# Mutating a nanobody against a LexA DNA-binding domain

The target is a LexA DNA-binding domain protein from Paenibacillus, and the sequence used may be just one domain of it. The site lies on two helices and the loop after the second, mixing charged and aromatic side chains.

Target sequence: MDNKTLTRRQYEVLEFIKAFISKYGYSPTVREISEHMGYSSASTAFSIVEALVKKGCVRKNRGPRTIHVV

Starting nanobody (VHH): QVQLVESGGGLVQTGGSLRLSCAASGRTSSIRAMGWFRQAPGKEREFVSSISFRLDVTFYANSVKGRFTISRDNAKNTVYLQMNSLKAEDTAVYYCAAKTRRGGFYGFSDDYDYWGQGTQVTVSS

Structure prediction before any mutation:
Amino acid sequence: MDNKTLTRRQYEVLEFIKAFISKYGYSPTVREISEHMGYSSASTAFSIVEALVKKGCVRKNRGPRTIHVV
Amino acid sequence: QVQLVESGGGLVQTGGSLRLSCAASGRTSSIRAMGWFRQAPGKEREFVSSISFRLDVTFYANSVKGRFTISRDNAKNTVYLQMNSLKAEDTAVYYCAAKTRRGGFYGFSDDYDYWGQGTQVTVSS
């Protein structure tokens, strides 16, 4: 995982995903990420998660609660 | 407007423990997160720990993970920082901060819009 290439938003979302999984034992939904980060649209959170997938920081499948930290 | 008051700082020996408290008053229903930052002489203010109020999700700087625990008392609008296994490098002024604005993130000081005056923590050998 290459933290040197993450934007501030990407870093913040990745840290939230880790903290959420540590607390609850399952991944957050894209909607939960959006609400936590204070975004007005779930599409913003979705785009950030897609960027994290592309950078190899997380994996995900279609559907809710499928995000896994690599 | 939100006012924050820290307490619980003091002098403690290496390996000891302290518990910091931060009481929020005023328009506390607008608070989205609260956290702790610290500043040692000659250093920049650094993130220690935070807790989101909606999900009670906690965050920690790597240097304090496993030693510090943040918690909150919803009834009193108070957050606590339990500091165990204290080291000399933990010596600093500890600041409580609150975030009411949307956006940003809990680990960056510019996302927090209200700050306490600080409480000194000194760890001696």

All structures and outcomes here come from a model's predictions, and none from experiment. Numbering runs sequentially along each chain and follows no antibody scheme.

At the start, the nanobody's CDR2 loop lies over target Phe16, Ala19 and Phe20, while CDR3 stretches from target Arg8 to Gly38. Each round mutates the best design so far, called the parent sequence.

## Round 1: isoleucine in place of Leu55

This CDR2 mutation is predicted to impair binding. Leu55 packs against target Phe16 and Phe20, and its backbone hydrogen-bonds to Tyr24. With isoleucine, the model finds no reliable placement. Branching next to the backbone may fit poorly here, but contacts cannot confirm this. Leucine stays.

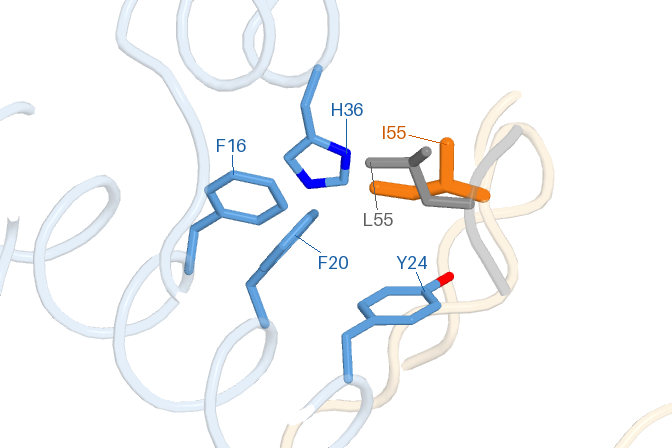
Isoleucine in place of Leu55 near target Phe16, Phe20, Tyr24 and His36, with the old side chain gray, the new one orange and target residues blue. The close-ups each come from a single predicted structure, whose polar contacts are dashed; the discussion ignores those that don't recur across predictions.

## Round 2: leucine in place of Val57

Predicted affinity increases. In CDR2, valine touches only target Ala19, whereas leucine also reaches Phe16 and Lys23, although binder Phe59 loses contact with Phe16. The longer side chain probably fits this largely nonpolar patch better. Leu57 joins the parent sequence.

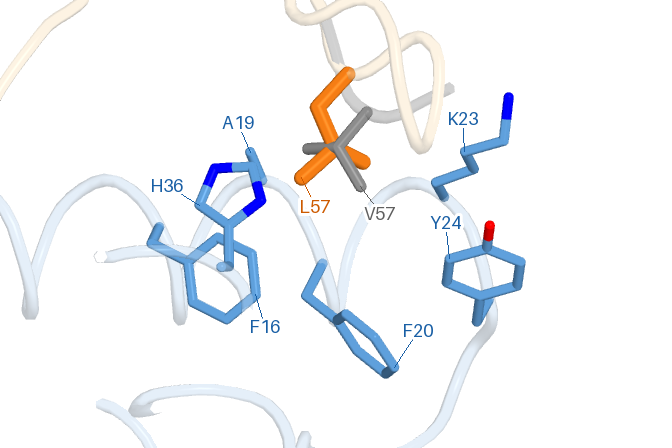
Leucine in place of Val57, with target Phe16, Ala19, Phe20, Lys23, Tyr24 and His36.

## Round 3: aspartate in place of Ser52

The calculation favors this mutation. Ser52 of CDR2 only grazes target His36, but aspartate packs against it, and binder Arg102 gains a hydrogen bond to the backbone of target Glu35. A carboxylate is a plausible neighbor for histidine, which may contribute. Asp52 is kept.

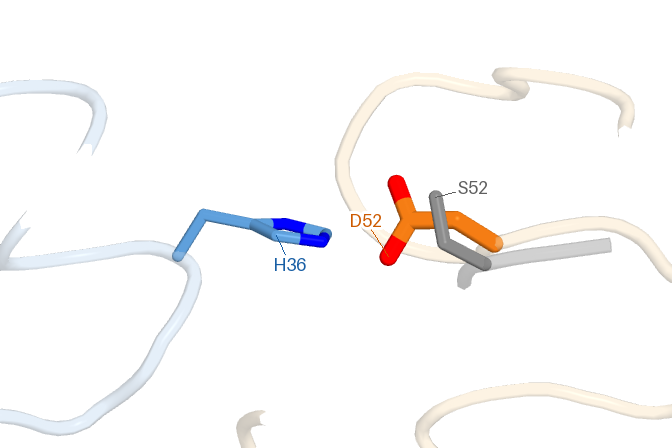
Aspartate in place of Ser52, beside target His36.

## Round 4: tryptophan in place of Asp110

This change is expected to hurt binding. Asp110 in CDR3 forms a salt bridge with target Arg8, while tryptophan simply rests against the arginine. The ring apparently cannot replace the charge pairing, so aspartate remains.

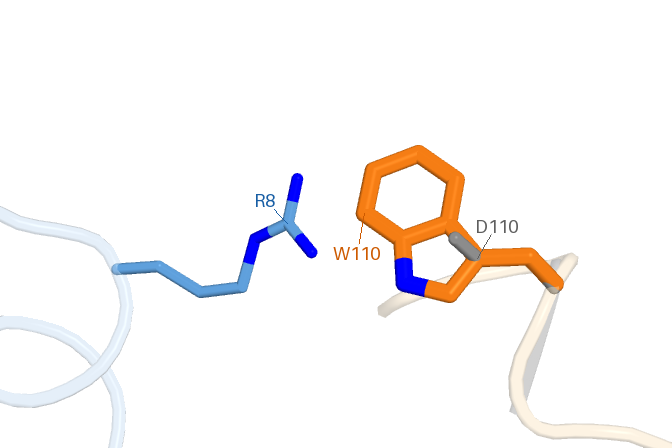
Tryptophan in place of Asp110, beside target Arg8.

## Round 5: glycine in place of Phe105

The mutation is predicted to improve binding. Phe105 in CDR3 packs on target Tyr11, Glu12 and Glu15, with a backbone hydrogen bond to Glu12. Glycine scarcely touches Glu12, and binder Phe108 loses that contact too. These losses do not explain the gain, though glycine may let the loop settle with less strain. Gly105 is carried forward.

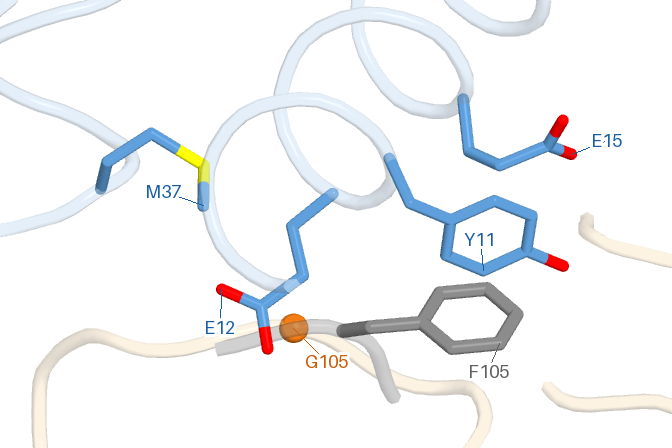
Glycine in place of Phe105, with target Tyr11, Glu12, Glu15 and Met37.

## Round 6: valine in place of Leu57, tryptophan in place of Phe108

Together these mutations are strongly disfavored by the calculation. In the parent sequence, Leu57 covers target Phe16, Ala19 and Lys23, and Phe108 of CDR3 lies against Arg8 and Tyr11. The double mutant has no dependable modelled position, and this round alone cannot apportion the blame. Both are dropped.

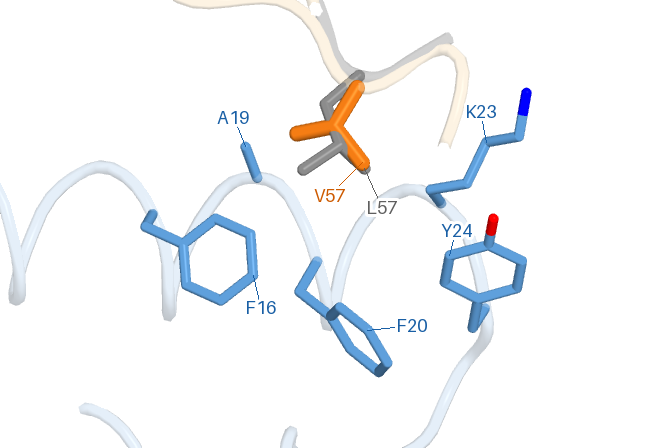
Valine in place of Leu57, with target Phe16, Ala19, Phe20, Lys23 and Tyr24.

## Round 7: valine in place of Leu57

Predicted affinity decreases sharply. Valine keeps target Ala19 and Lys23 but lets go of Phe16, which binder Phe59 picks up. Binder Lys65 also approaches the like-charged target Lys18. As in round 2, leucine's reach seems to matter, and this mutation could by itself account for round 6. Leu57 stays.

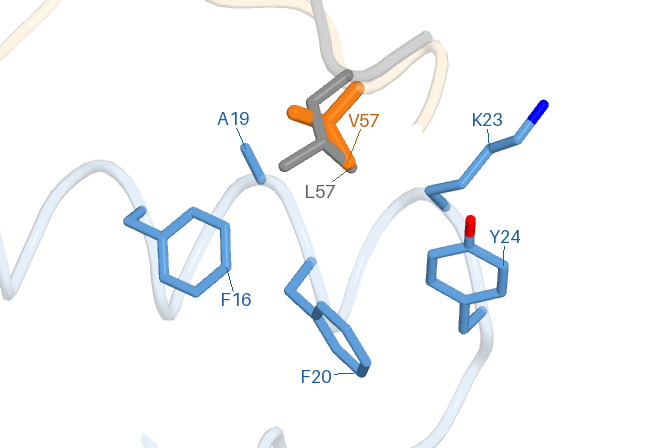
Valine in place of Leu57, among target Phe16, Ala19, Phe20, Lys23 and Tyr24.

## Round 8: arginine in place of Gly103

Predicted binding is essentially unchanged. Gly103 in CDR3 skims target His36, Met37 and Gly38. Arginine puts a positive charge near target Arg9, with no evident net cost in this setting. The parent sequence keeps glycine.

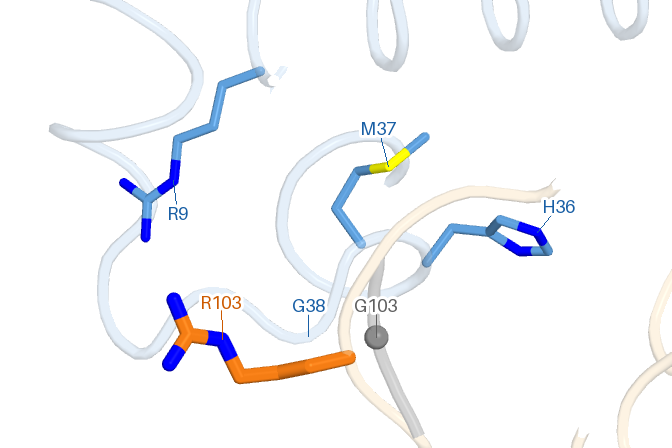
Arginine in place of Gly103, with target Arg9, His36, Met37 and Gly38.

## Round 9: phenylalanine in place of Leu55, tryptophan in place of Phe108

The pair is expected to help binding. Phe55 retains leucine's packing on target Phe16 and Phe20, extends to Glu32, Glu35 and His36, and makes a backbone hydrogen bond to Tyr24. Trp108 still lies against target Arg8 and Tyr11, and adds a hydrogen bond to Glu12, something phenylalanine's ring cannot donate.

Elsewhere, binder Leu57 reaches target Phe20, while binder Tyr106 leaves His36. Both larger rings plausibly contribute, but neither can be credited alone. Both enter the parent sequence.

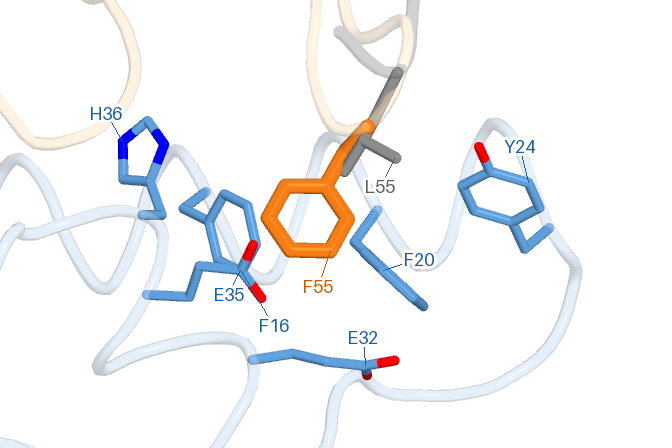
Phenylalanine in place of Leu55, with target Phe16, Phe20, Tyr24, Glu32, Glu35 and His36.

## Round 10: arginine in place of Gly103

In the current parent sequence, this mutation is predicted to impair binding. Where glycine brushes target Glu35 through Gly38, arginine again approaches Arg9. Now the backbone hydrogen bond of binder Gly104 moves from target His36 to Met37, and binder Trp108 loses its bond to Glu12. Given round 8, a disturbed loop is a likelier cause than repulsion alone. Glycine stays.

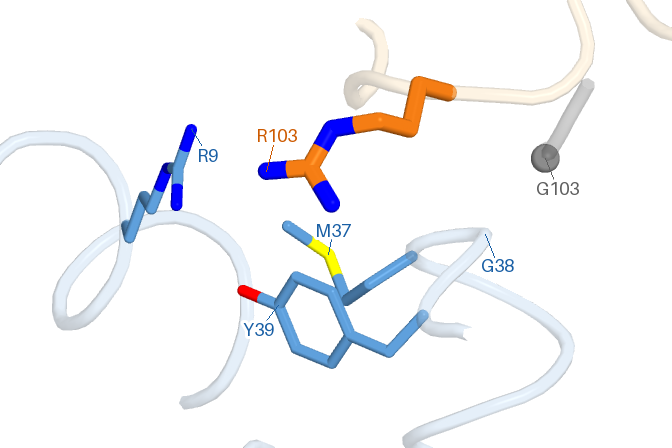
Arginine in place of Gly103 near target Arg9, Met37, Gly38 and Tyr39, with the old binder laid onto the new pose.

## Round 11: histidine in place of Trp108

The calculation strongly disfavors histidine. It keeps contact with target Arg8 but gives up tryptophan's packing on Tyr11 and hydrogen bond to Glu12. The smaller ring probably cannot span these residues, and a new salt bridge from binder Lys65 to target Glu15 does not compensate. Trp108 remains.

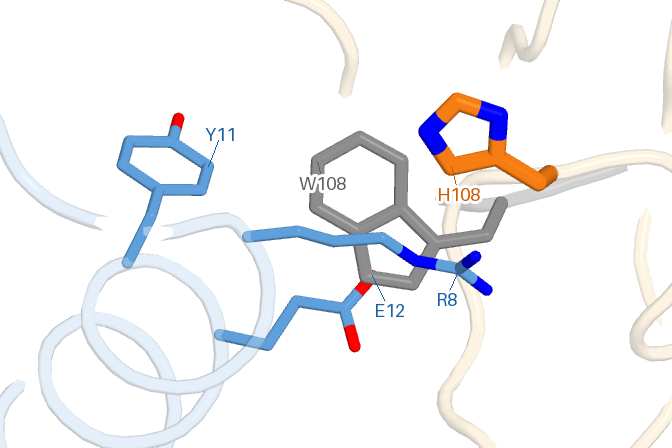
Histidine in place of Trp108, with target Arg8, Tyr11 and Glu12.

## Round 12: phenylalanine in place of Leu57

A large decrease in affinity is predicted. Phenylalanine keeps all of leucine's partners and adds target Tyr24, but binder Phe55 loses its packing on Phe20 and its hydrogen bond to Tyr24. The ring may crowd its neighbor, suggesting that this position has an upper size limit as well as a lower one. Leucine is retained.

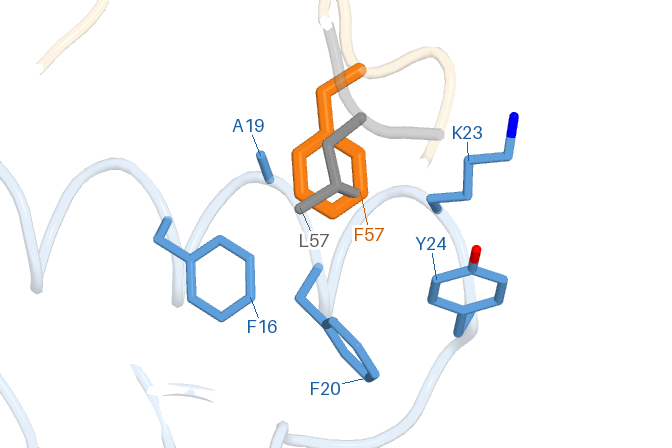
Phenylalanine in place of Leu57, with target Phe16, Ala19, Phe20, Lys23 and Tyr24.

## Round 13: serine in place of Gly103

Serine is expected to hurt binding. Like glycine, it makes only glancing contact with target Met37 and Gly38. Yet binder Gly104 again switches from target His36 to Met37, and binder Tyr106 leaves Tyr11 and Glu15. Even a small side chain seems to shift this version of the loop, so Gly103 stays.

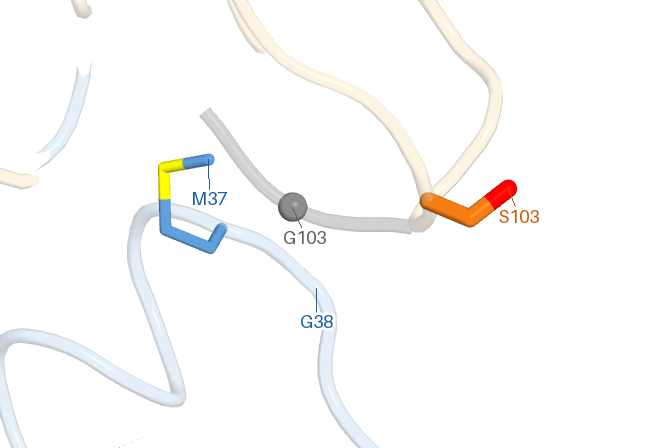
Serine in place of Gly103 near target Met37 and Gly38, with the old binder laid onto the new pose.

## Round 14: tyrosine in place of Trp108

Predicted affinity falls steeply. Tyrosine packs on target Arg8 and Glu12 but, like histidine, lacks the Tyr11 contact and the Glu12 hydrogen bond. A polar aromatic ring is apparently not enough without tryptophan's shape. The mutation is discarded.

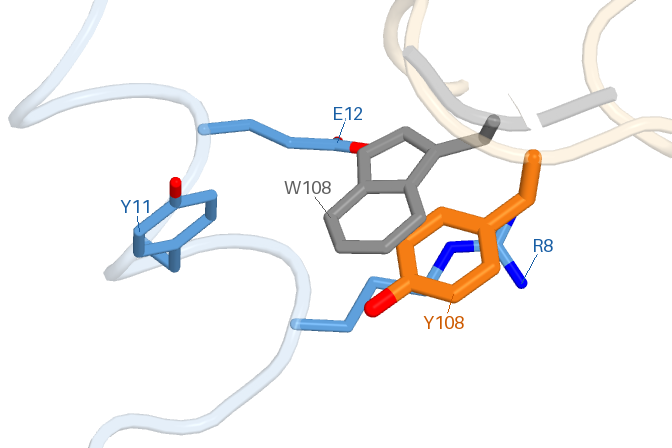
Tyrosine in place of Trp108, with target Arg8, Tyr11 and Glu12.

## Round 15: leucine in place of Arg102

This CDR3 mutation is predicted to impair binding severely. Arg102 hydrogen-bonds to the backbone of target Gly38 and Tyr39 and packs on Gly38 and Ser40. Leucine only just reaches Gly38. The loop's exposed backbone probably calls for a long hydrogen-bond donor, and arginine is kept.

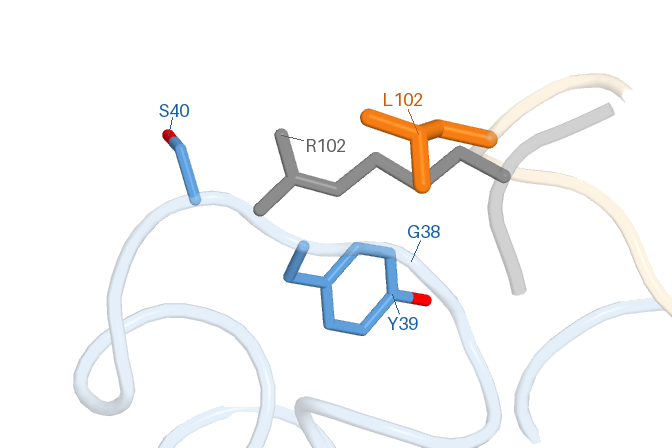
Leucine in place of Arg102, with target Gly38, Tyr39 and Ser40.

## Round 16: arginine in place of Gly103, valine in place of Gly107

The combination is strongly disfavored by the calculation. Arg103 now packs on target Gly38, and Val107 brushes Tyr11, where glycine had no steady contact. Binder Gly104 once more trades target His36 for Met37. Arginine alone costs less in round 10, so valine probably adds to the harm, perhaps by restricting CDR3. Both glycines stay.

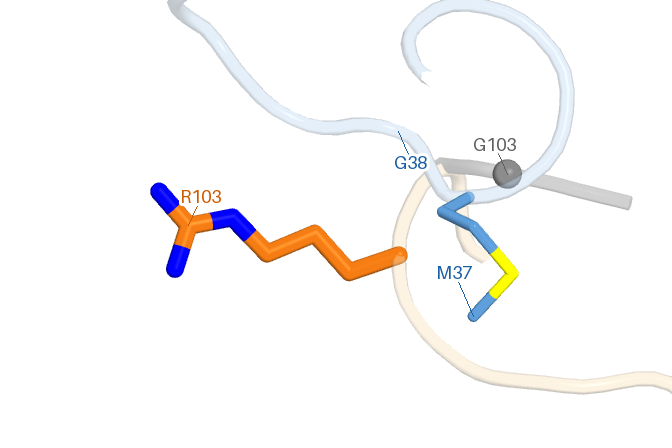
Arginine in place of Gly103 near target Met37 and Gly38, with the old binder laid onto the new pose.

## Round 17: proline in place of Phe55

Proline is expected to hurt binding greatly. It touches only target Tyr24, giving up the ring's broad packing and the backbone hydrogen bond. Binder Arg54 also loses its salt bridge with target Glu35. Proline is compact and has no backbone NH, and both features may count against it. Phe55 remains.

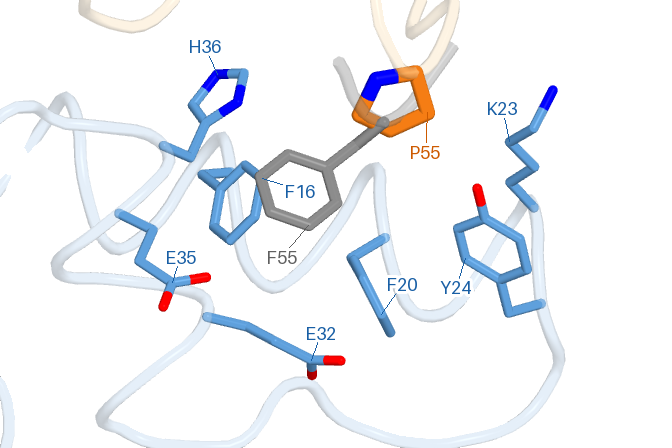
Proline in place of Phe55, with target Phe16, Phe20, Lys23, Tyr24, Glu32, Glu35 and His36.

## Round 18: isoleucine in place of Arg54, valine in place of Leu57

Predicted affinity decreases with this CDR2 pair. Isoleucine exchanges the salt bridge to target Glu35 for faint contact with Glu35 and His36, and valine loses Lys23. Either could contribute. The drop is milder than for valine alone in round 7, but the parent sequences differ, so isoleucine's own effect is unresolved. Neither is kept.

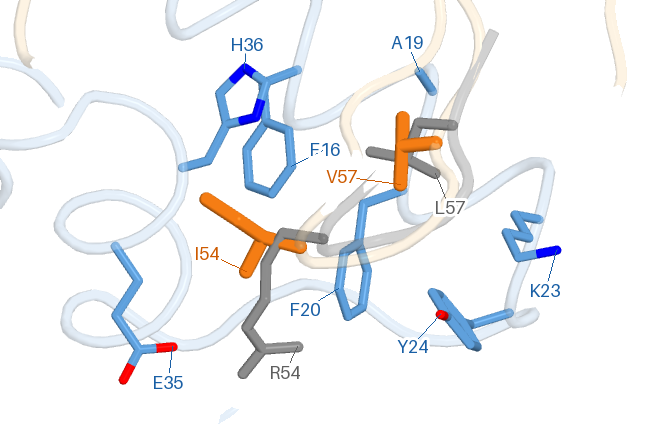
Isoleucine in place of Arg54 and valine in place of Leu57, with target Phe16, Ala19, Phe20, Lys23, Tyr24, Glu35 and His36.

## The resulting design

The best design is that of round 9, carrying Asp52, Phe55, Leu57, Gly105 and Trp108. Its interface is modelled with confidence, and it is predicted to bind far better than the starting nanobody.

Final sequence: QVQLVESGGGLVQTGGSLRLSCAASGRTSSIRAMGWFRQAPGKEREFVSSIDFRFDLTFYANSVKGRFTISRDNAKNTVYLQMNSLKAEDTAVYYCAAKTRRGGGYGWSDDYDYWGQGTQVTVSS

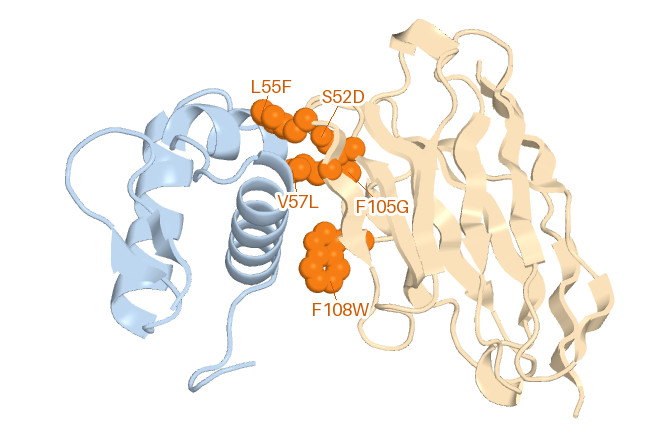
The final complex, with the target pale blue, the binder pale orange and side chains that differ from the start as orange spheres.

## What this target wants from a binder

Over target Phe16, Ala19 and Phe20, the predictions favor fitted hydrophobic side chains: phenylalanine at binder position 55 and leucine at 57, alongside Phe59. At target Arg8, Tyr11 and Glu12, they favor tryptophan at 108 over histidine or tyrosine, with Tyr106 packing nearby.

Polar contacts frame these patches. The calculations prefer aspartate at 110 for target Arg8, arginine at 102 for the backbone of Gly38 and Tyr39, and aspartate over serine at 52, although its His36 contact comes and goes. Binder Arg54, Asp56 and Asp111 form modelled salt bridges with target Glu35, Lys23 and Arg8, respectively, but none is tested alone.

Within CDR3, the predictions favor glycine at 103 and 105, and probably at 107. They argue against isoleucine or proline at 55, valine or phenylalanine at 57, and hydrophobic replacements for the charged residues at 102 and 110.